# Side-chain changes in a minibinder against a bacterial DUF3791 protein

The target is a bacterial DUF3791 domain-containing protein.

Target sequence: MTNEMKFFLFLIERYAAAKDRLTGDVLREWDERGVTQRIFNNYETYHQERLENAFEDIDSLLTTGRHAW

Starting binder: MKKKKSEEEQKAAVKLPIAAVALFLLAKRLGIDEKKVEEIIELIANKSLKKLKKLVPLAFKYFAFVDKKGKSNKEEMAEELLESIKEIIKKD

Co-folded model of the target and the binder:
């Protein structure tokens, strides 16, 4: 399993836990909103950031379609 | 080919990582070896979009079971999931 996939799995689990949601429901929402590939492809930025910063950016993508930063 | 099916086919084709992510998350919950998941993904990715379309809803179905049932039937659910995947891979 690639480092990108390992990090993505970690990221979604931590995001779901932070939101008190089921991870399967989070994945379904990301897929329906069309942001999953963008989050996956943003590996180089997100794995270097604090998780809270990554969550903020994901929330921005979901609400505005734009990166928080 | 059905119009509504085209949208879901595109999601599956463009979202191959979605199926992989869903299966890796399920394997962690059910105690399935991640190397087995890698083998399944390679088999499906090389074969057809139709099989990817079946795999994604199957994975989400088992997510719902795992989240509701807790741990009481993990081995049974793992065996059922793997058998369902095997049937998807076998069918044309």
């Amino acid at each position: 399993m690639t480092n990108e996939m390992k990090f993505f799995l970690f990221l979604i689990e931590r995001y779901a836990a932070a939101k008190d949601r089921l991870t399967g429901d989070v994945l379904r929402e990301w897929d329906e909103r069309g942001v999953t590939q963008r989050i996956f492809n943003n590996y180089e930025t997100y794995h270097q950031e604090r998780l809270e910063n990554a969550f903020e950016d994901i929330d921005s993508l979901l609400t505005t379609g734009r990166h928080a930063w | 080919m059905k119009k509504k099916k085209s949208e879901e086919e595109q999601k599956a084709a463009v979202k191959l990582p979605i199926a992989a992510v869903a299966l890796f998350l399920l394997a962690k919950r059910l105690g399935i070896d991640e190397k087995k998941v890698e083998e399944i993904i390679e088999l499906i990715a090389n074969k057809s979009l139709k099989k990817l379309k079946k795999l994604v809803p199957l994975a989400f179905k088992y997510f719902a079971f795992v989240d509701k049932k807790g741990k009481s039937n993990k081995e049974e659910m793992a065996e059922e999931l793997l058998e369902s995947i095997k049937e998807i891979i076998k069918k044309d």

All structures, and all effects on binding, are computational predictions rather than measurements.

## R to Q at 29, E to A at 38

In the starting binder, the first parent, R29 forms a salt bridge with target E13 and a hydrogen bond with target T23, while E38 hydrogen-bonds to the backbone of target M1. With R to Q at position 29 and E to A at position 38, the variant ranks worse. Neither replacement holds a contact, and a new bridge from binder K28 to target E13 apparently cannot compensate.

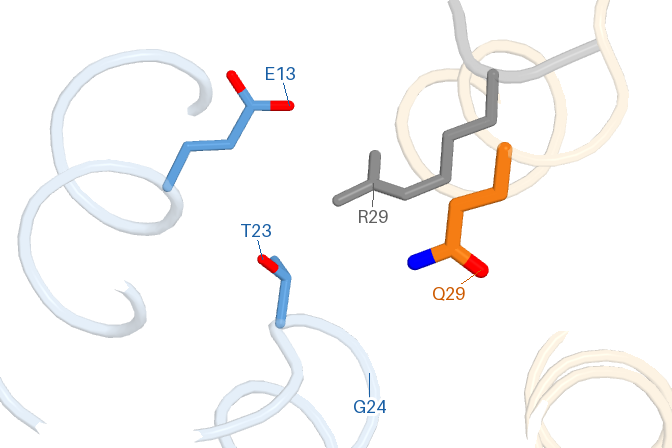
R to Q at position 29, old side chain gray and new orange, with target E13, T23 and G24 in blue. Only one of the repeated predictions is pictured each time, with dashes for its possible hydrogen bonds; a bond that most other predictions lack is treated as absent in the text.

## K to F at 15, E to N at 38, F to M at 60

Binder K15, which grazes target Q37, becomes F; E38, bonded to target M1, becomes N; and F60, resting on target L27 and R28, becomes M. This variant ranks far worse. It cannot be placed reliably on the target, so contacts cannot explain the loss.

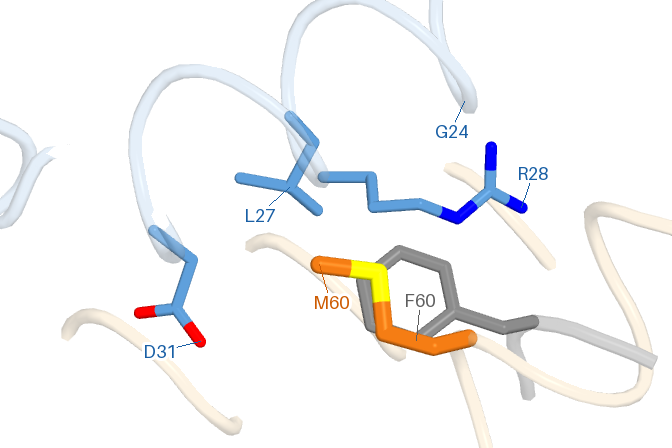
F to M at position 60, with target G24, L27, R28 and D31.

## K to L at 51

K to L at position 51 alters a residue of binder helix 3 with no lasting target contact. The change is predicted to be tolerated, probably because leucine also stays off the interface. The parent is kept.

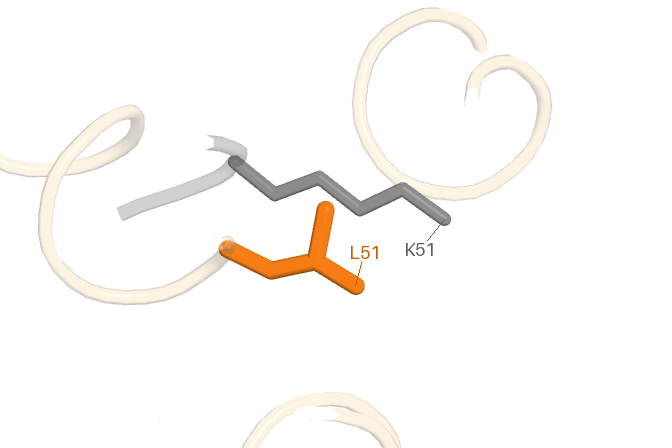
K to L at position 51, with no target residue near enough to draw.

## V to Q at 14, I to V at 18, A to D at 64

Binder V14, which brushes target Q37, becomes Q; I18, lying against target D31 and T36, becomes V; and A64, without a steady partner, becomes D. The variant ranks better and becomes the parent.

Q14 and V18 keep the earlier contacts, while D64 forms a salt bridge with target R28 despite the like charge of nearby target D25. Binder K15 now pairs with target D31, and binder K68 pairs with target D25 and touches target L22. These charge pairs plausibly explain the gain, though no change is tested alone.

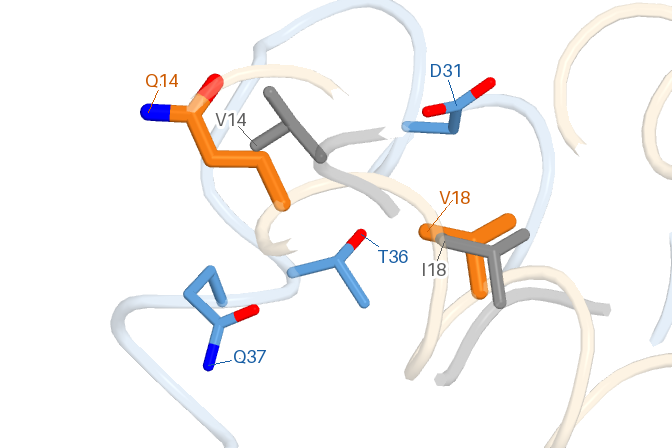
I to V at position 18 and V to Q at position 14, with target D31, T36 and Q37.

## L to I at 25, A to S at 45, F to L at 63

Binder L25, seated on target L9, E13 and T23, becomes I; A45, off the interface, becomes S; and F63, covering target G24, becomes L. The variant ranks about level and is not retained. I25 only skims target L9, T23 and L27, and L63 only skims target G24, suggesting some tolerance for looser packing.

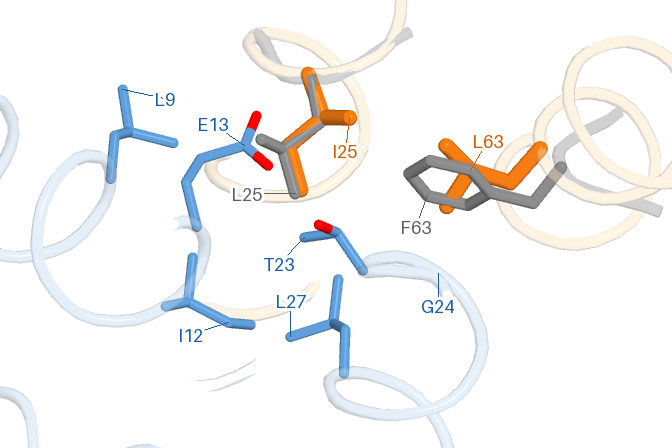
L to I at position 25 and F to L at position 63, with target L9, I12, E13, T23, G24 and L27.

## F to Y at 24

F to Y at position 24 adds a hydroxyl to a ring lying against target M1, M5 and L9. Predicted binding is essentially unchanged, and the parent stays. Tyrosine meets the same residues, so the shared ring probably does the work.

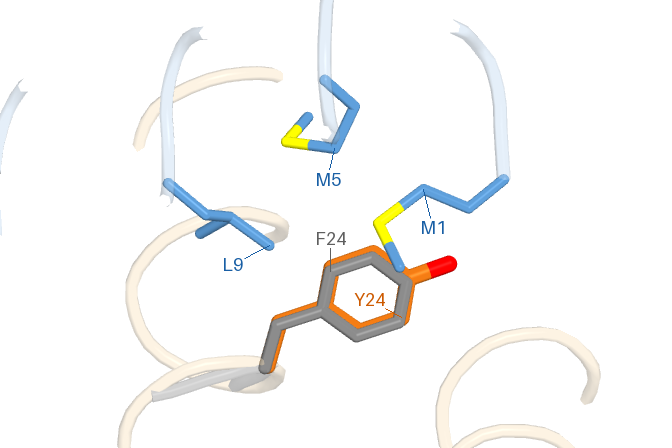
F to Y at position 24, with target M1, M5 and L9.

## A to P at 13, P to N at 17, F to S at 60

Binder A13, grazing target Q37, becomes P, and P17, against target Q37 and F40, becomes N. F60, which contacts target L27, R28 and D31 and makes a backbone hydrogen bond with that arginine, becomes S. The variant is predicted to bind more weakly.

The binder shifts: P13 meets target N41, N17 disengages, S60 hydrogen-bonds to target R28, and binder L16 settles on target M5, F8 and T36. The bridge from binder K15 to target D31 is among the contacts lost. Removing nonpolar surface at positions 17 and 60 may loosen the original fit.

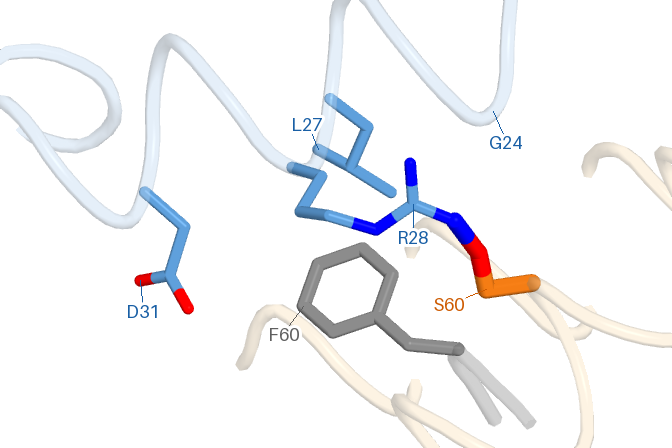
F to S at position 60, with target G24, L27, R28 and D31.

## V to P at 18, R to K at 29, F to L at 60

Binder V18, on target D31 and T36, becomes P; R29, paired with target E13, becomes K; and F60, on target L27, R28 and D31, becomes L. The combination is predicted to be severely damaging and yields no dependable bound arrangement. Proline may distort binder helix 1, but its effect cannot be separated from the others.

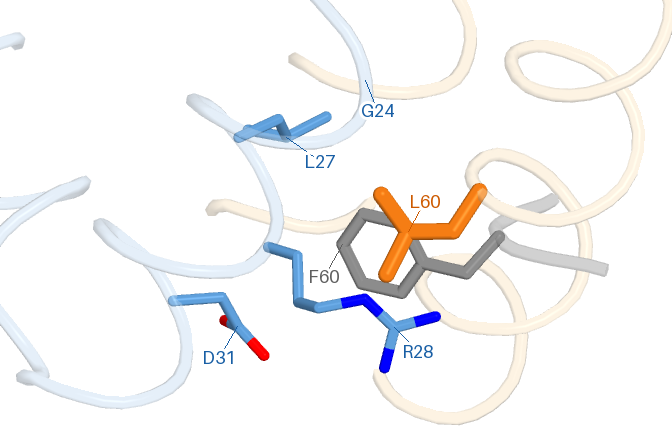
F to L at position 60, with target G24, L27, R28 and D31.

## Q to V at 14, A to W at 20, E to L at 38

Binder Q14 and A20, lightly touching target Q37 and M5 respectively, become V and W, while E38, bonded to the backbone of target M1, becomes L. The variant ranks worse. V14 still brushes target Q37, W20 finds no stable partner, and L38 merely grazes target M1. Losing the hydrogen bond, along with the bridge from binder K15 to target D31, is a likely cause.

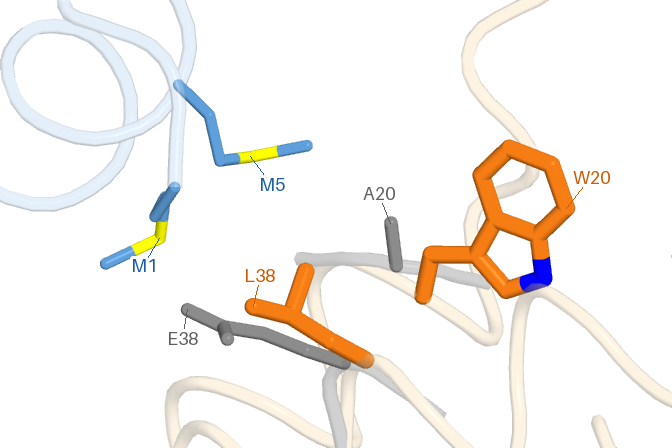
E to L at position 38 and A to W at position 20, with target M1 and M5.

## F to N at 63, D to E at 64

F to N at position 63 removes the ring over target G24, and D to E at position 64 lengthens the acid paired with target R28. Weaker binding is predicted. N63 touches target L27 and E64 keeps the bridge, but binder V21 leaves target L9 and L27, and binder K28 replaces R29 at target E13. The lost nonpolar packing may outweigh a new hydrogen bond from binder D67 to the backbone of target G24.

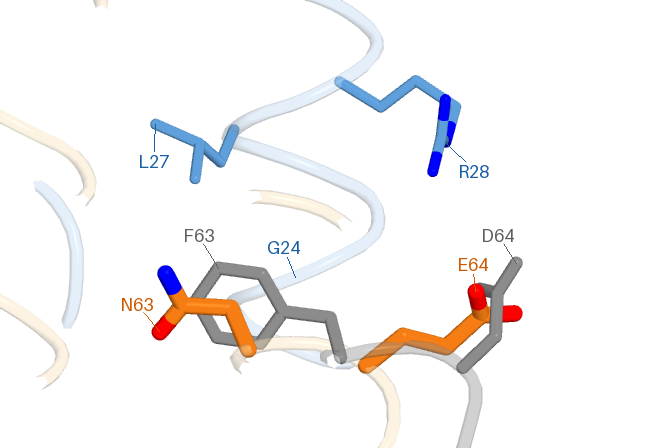
D to E at position 64 and F to N at position 63, with target G24, L27 and R28.

## K to G at 4, P to L at 17

K to G at position 4 alters a loop residue off the interface, and P to L at position 17 alters one against target Q37 and F40. The variant ranks far better and becomes the parent. G4 remains unengaged, whereas L17 keeps both contacts and adds target T36. Leucine offers more nonpolar surface and suits a helix better than proline, making it the likelier contributor, although it is not tested alone.

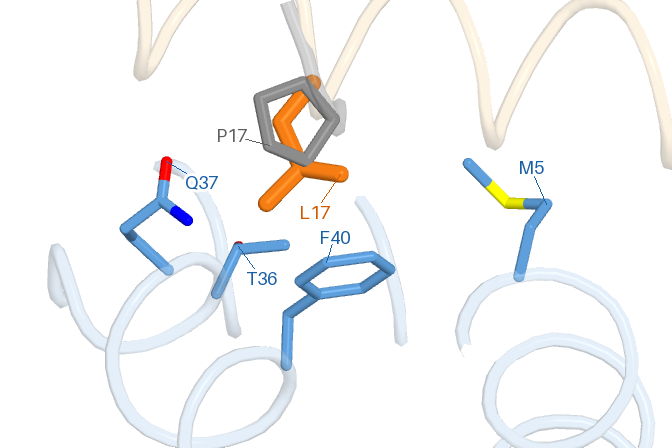
P to L at position 17, with target M5, T36, Q37 and F40.

## P to K at 57

P to K at position 57 replaces a residue of binder helix 3 that has no steady target partner. The change is predicted to be advantageous and is carried forward. Lysine has no partner either, so contacts do not explain the gain. Removing proline may steady the helix that presents binder F60, F63 and D64.

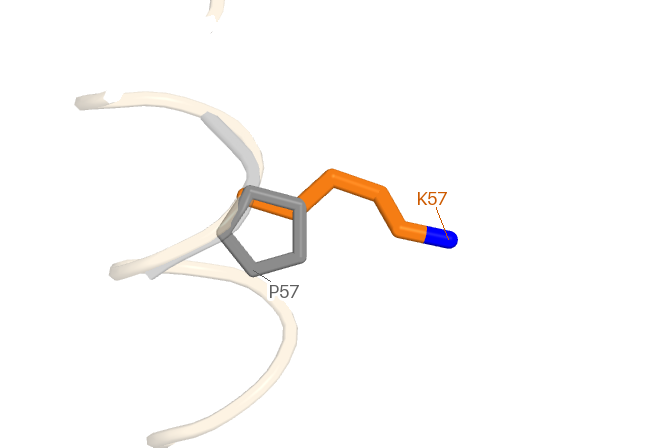
P to K at position 57, with no target residue near enough to draw.

## A to Y at 22, E to Y at 34

Binder A22, just reaching target L27, and E34, against target M1, both become Y. The variant ranks worse. Y34 still meets target M1, while Y22 lies against target G24 and L27 and hydrogen-bonds to the target backbone at G24 and R28. Binder F60 trades target L27 for G24, and binder Q14 and L25 lose target Q37 and I12 respectively. The larger residue at position 22 may crowd the existing fit.

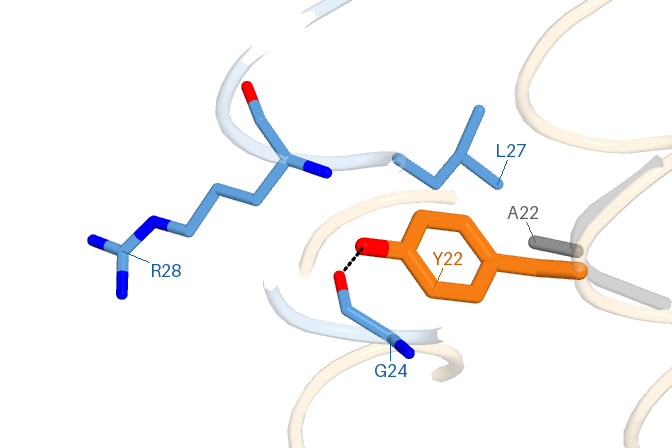
A to Y at position 22, with target G24, L27 and R28.

## A to K at 13

A to K at position 13 lengthens a side chain that grazes target Q37. The ranking hardly moves, and the parent stands. Lysine makes the same glancing contact, consistent with a peripheral site.

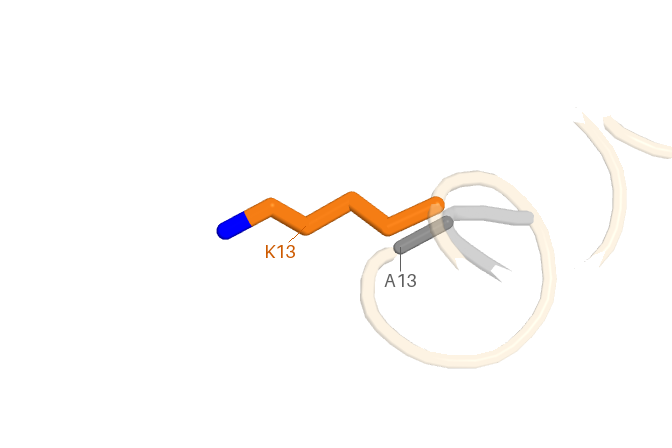
A to K at position 13, with no target residue near enough to draw.

## F to Y at 24, V to I at 37

Binder F24, on target M1, M5 and L9, becomes Y, and V37, without a lasting contact, becomes I. The pair is predicted to be tolerated but is not adopted. Y24 preserves the packing and I37 stays unengaged, which probably explains the tie.

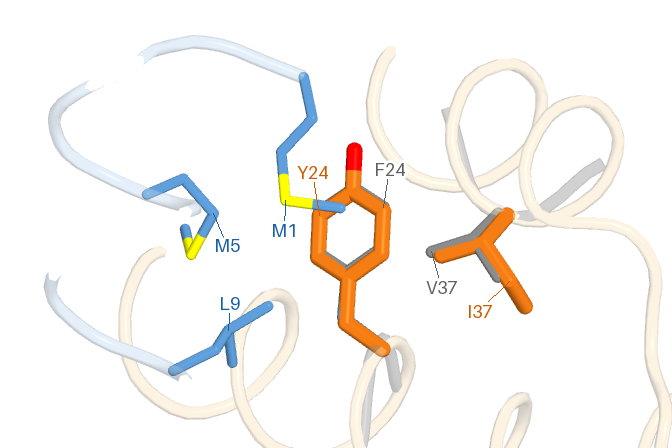
F to Y at position 24 and V to I at position 37, with target M1, M5 and L9.

## K to E at 11, A to K at 13

Binder K11, with no steady partner, becomes E, and A13, brushing target Q37, becomes K. The variant ranks alongside the parent, which is kept. Neither residue gains a contact, so charge here seems to matter little.

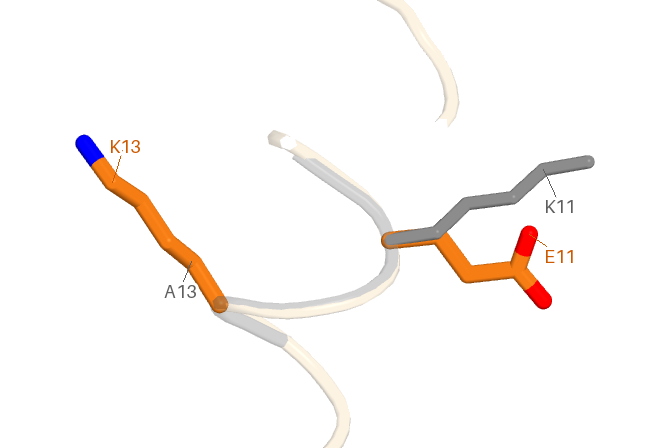
A to K at position 13 and K to E at position 11, with no target residue near enough to draw.

## The resulting design and what the predictions favor

The best design ranks far better than the start and has a confidently predicted interface. It carries G4, Q14, L17, V18, K57 and D64.

Final binder: MKKGKSEEEQKAAQKLLVAAVALFLLAKRLGIDEKKVEEIIELIANKSLKKLKKLVKLAFKYFDFVDKKGKSNKEEMAEELLESIKEIIKKD

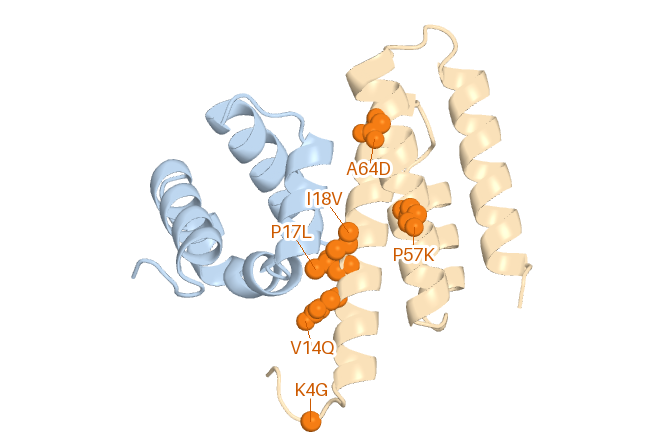
The final complex, target pale blue and binder pale orange, with side chains that differ from the start as orange spheres.

The predictions favor a nonpolar face on binder helix 1: leucine at 17 against target T36, Q37 and F40, aliphatic residues at 18, 21 and 25, and F or Y at 24 over target M1, M5 and L9. On helix 3, they favor F60 against target L27 and R28, and a nonpolar residue at 63 over target G24. Every variant replacing F60 ranks worse, though each carries other changes.

Around this core, they favor binder K15, R29, D64 and K68 opposite target D31, E13, R28 and D25 respectively, with binder E38 bonded to the backbone of target M1. They disfavor proline at binder position 57 and, on the evidence of combined changes, proline at 17 or 18, bulky aromatics at 20 or 22, and small polar residues at 17, 60 or 63.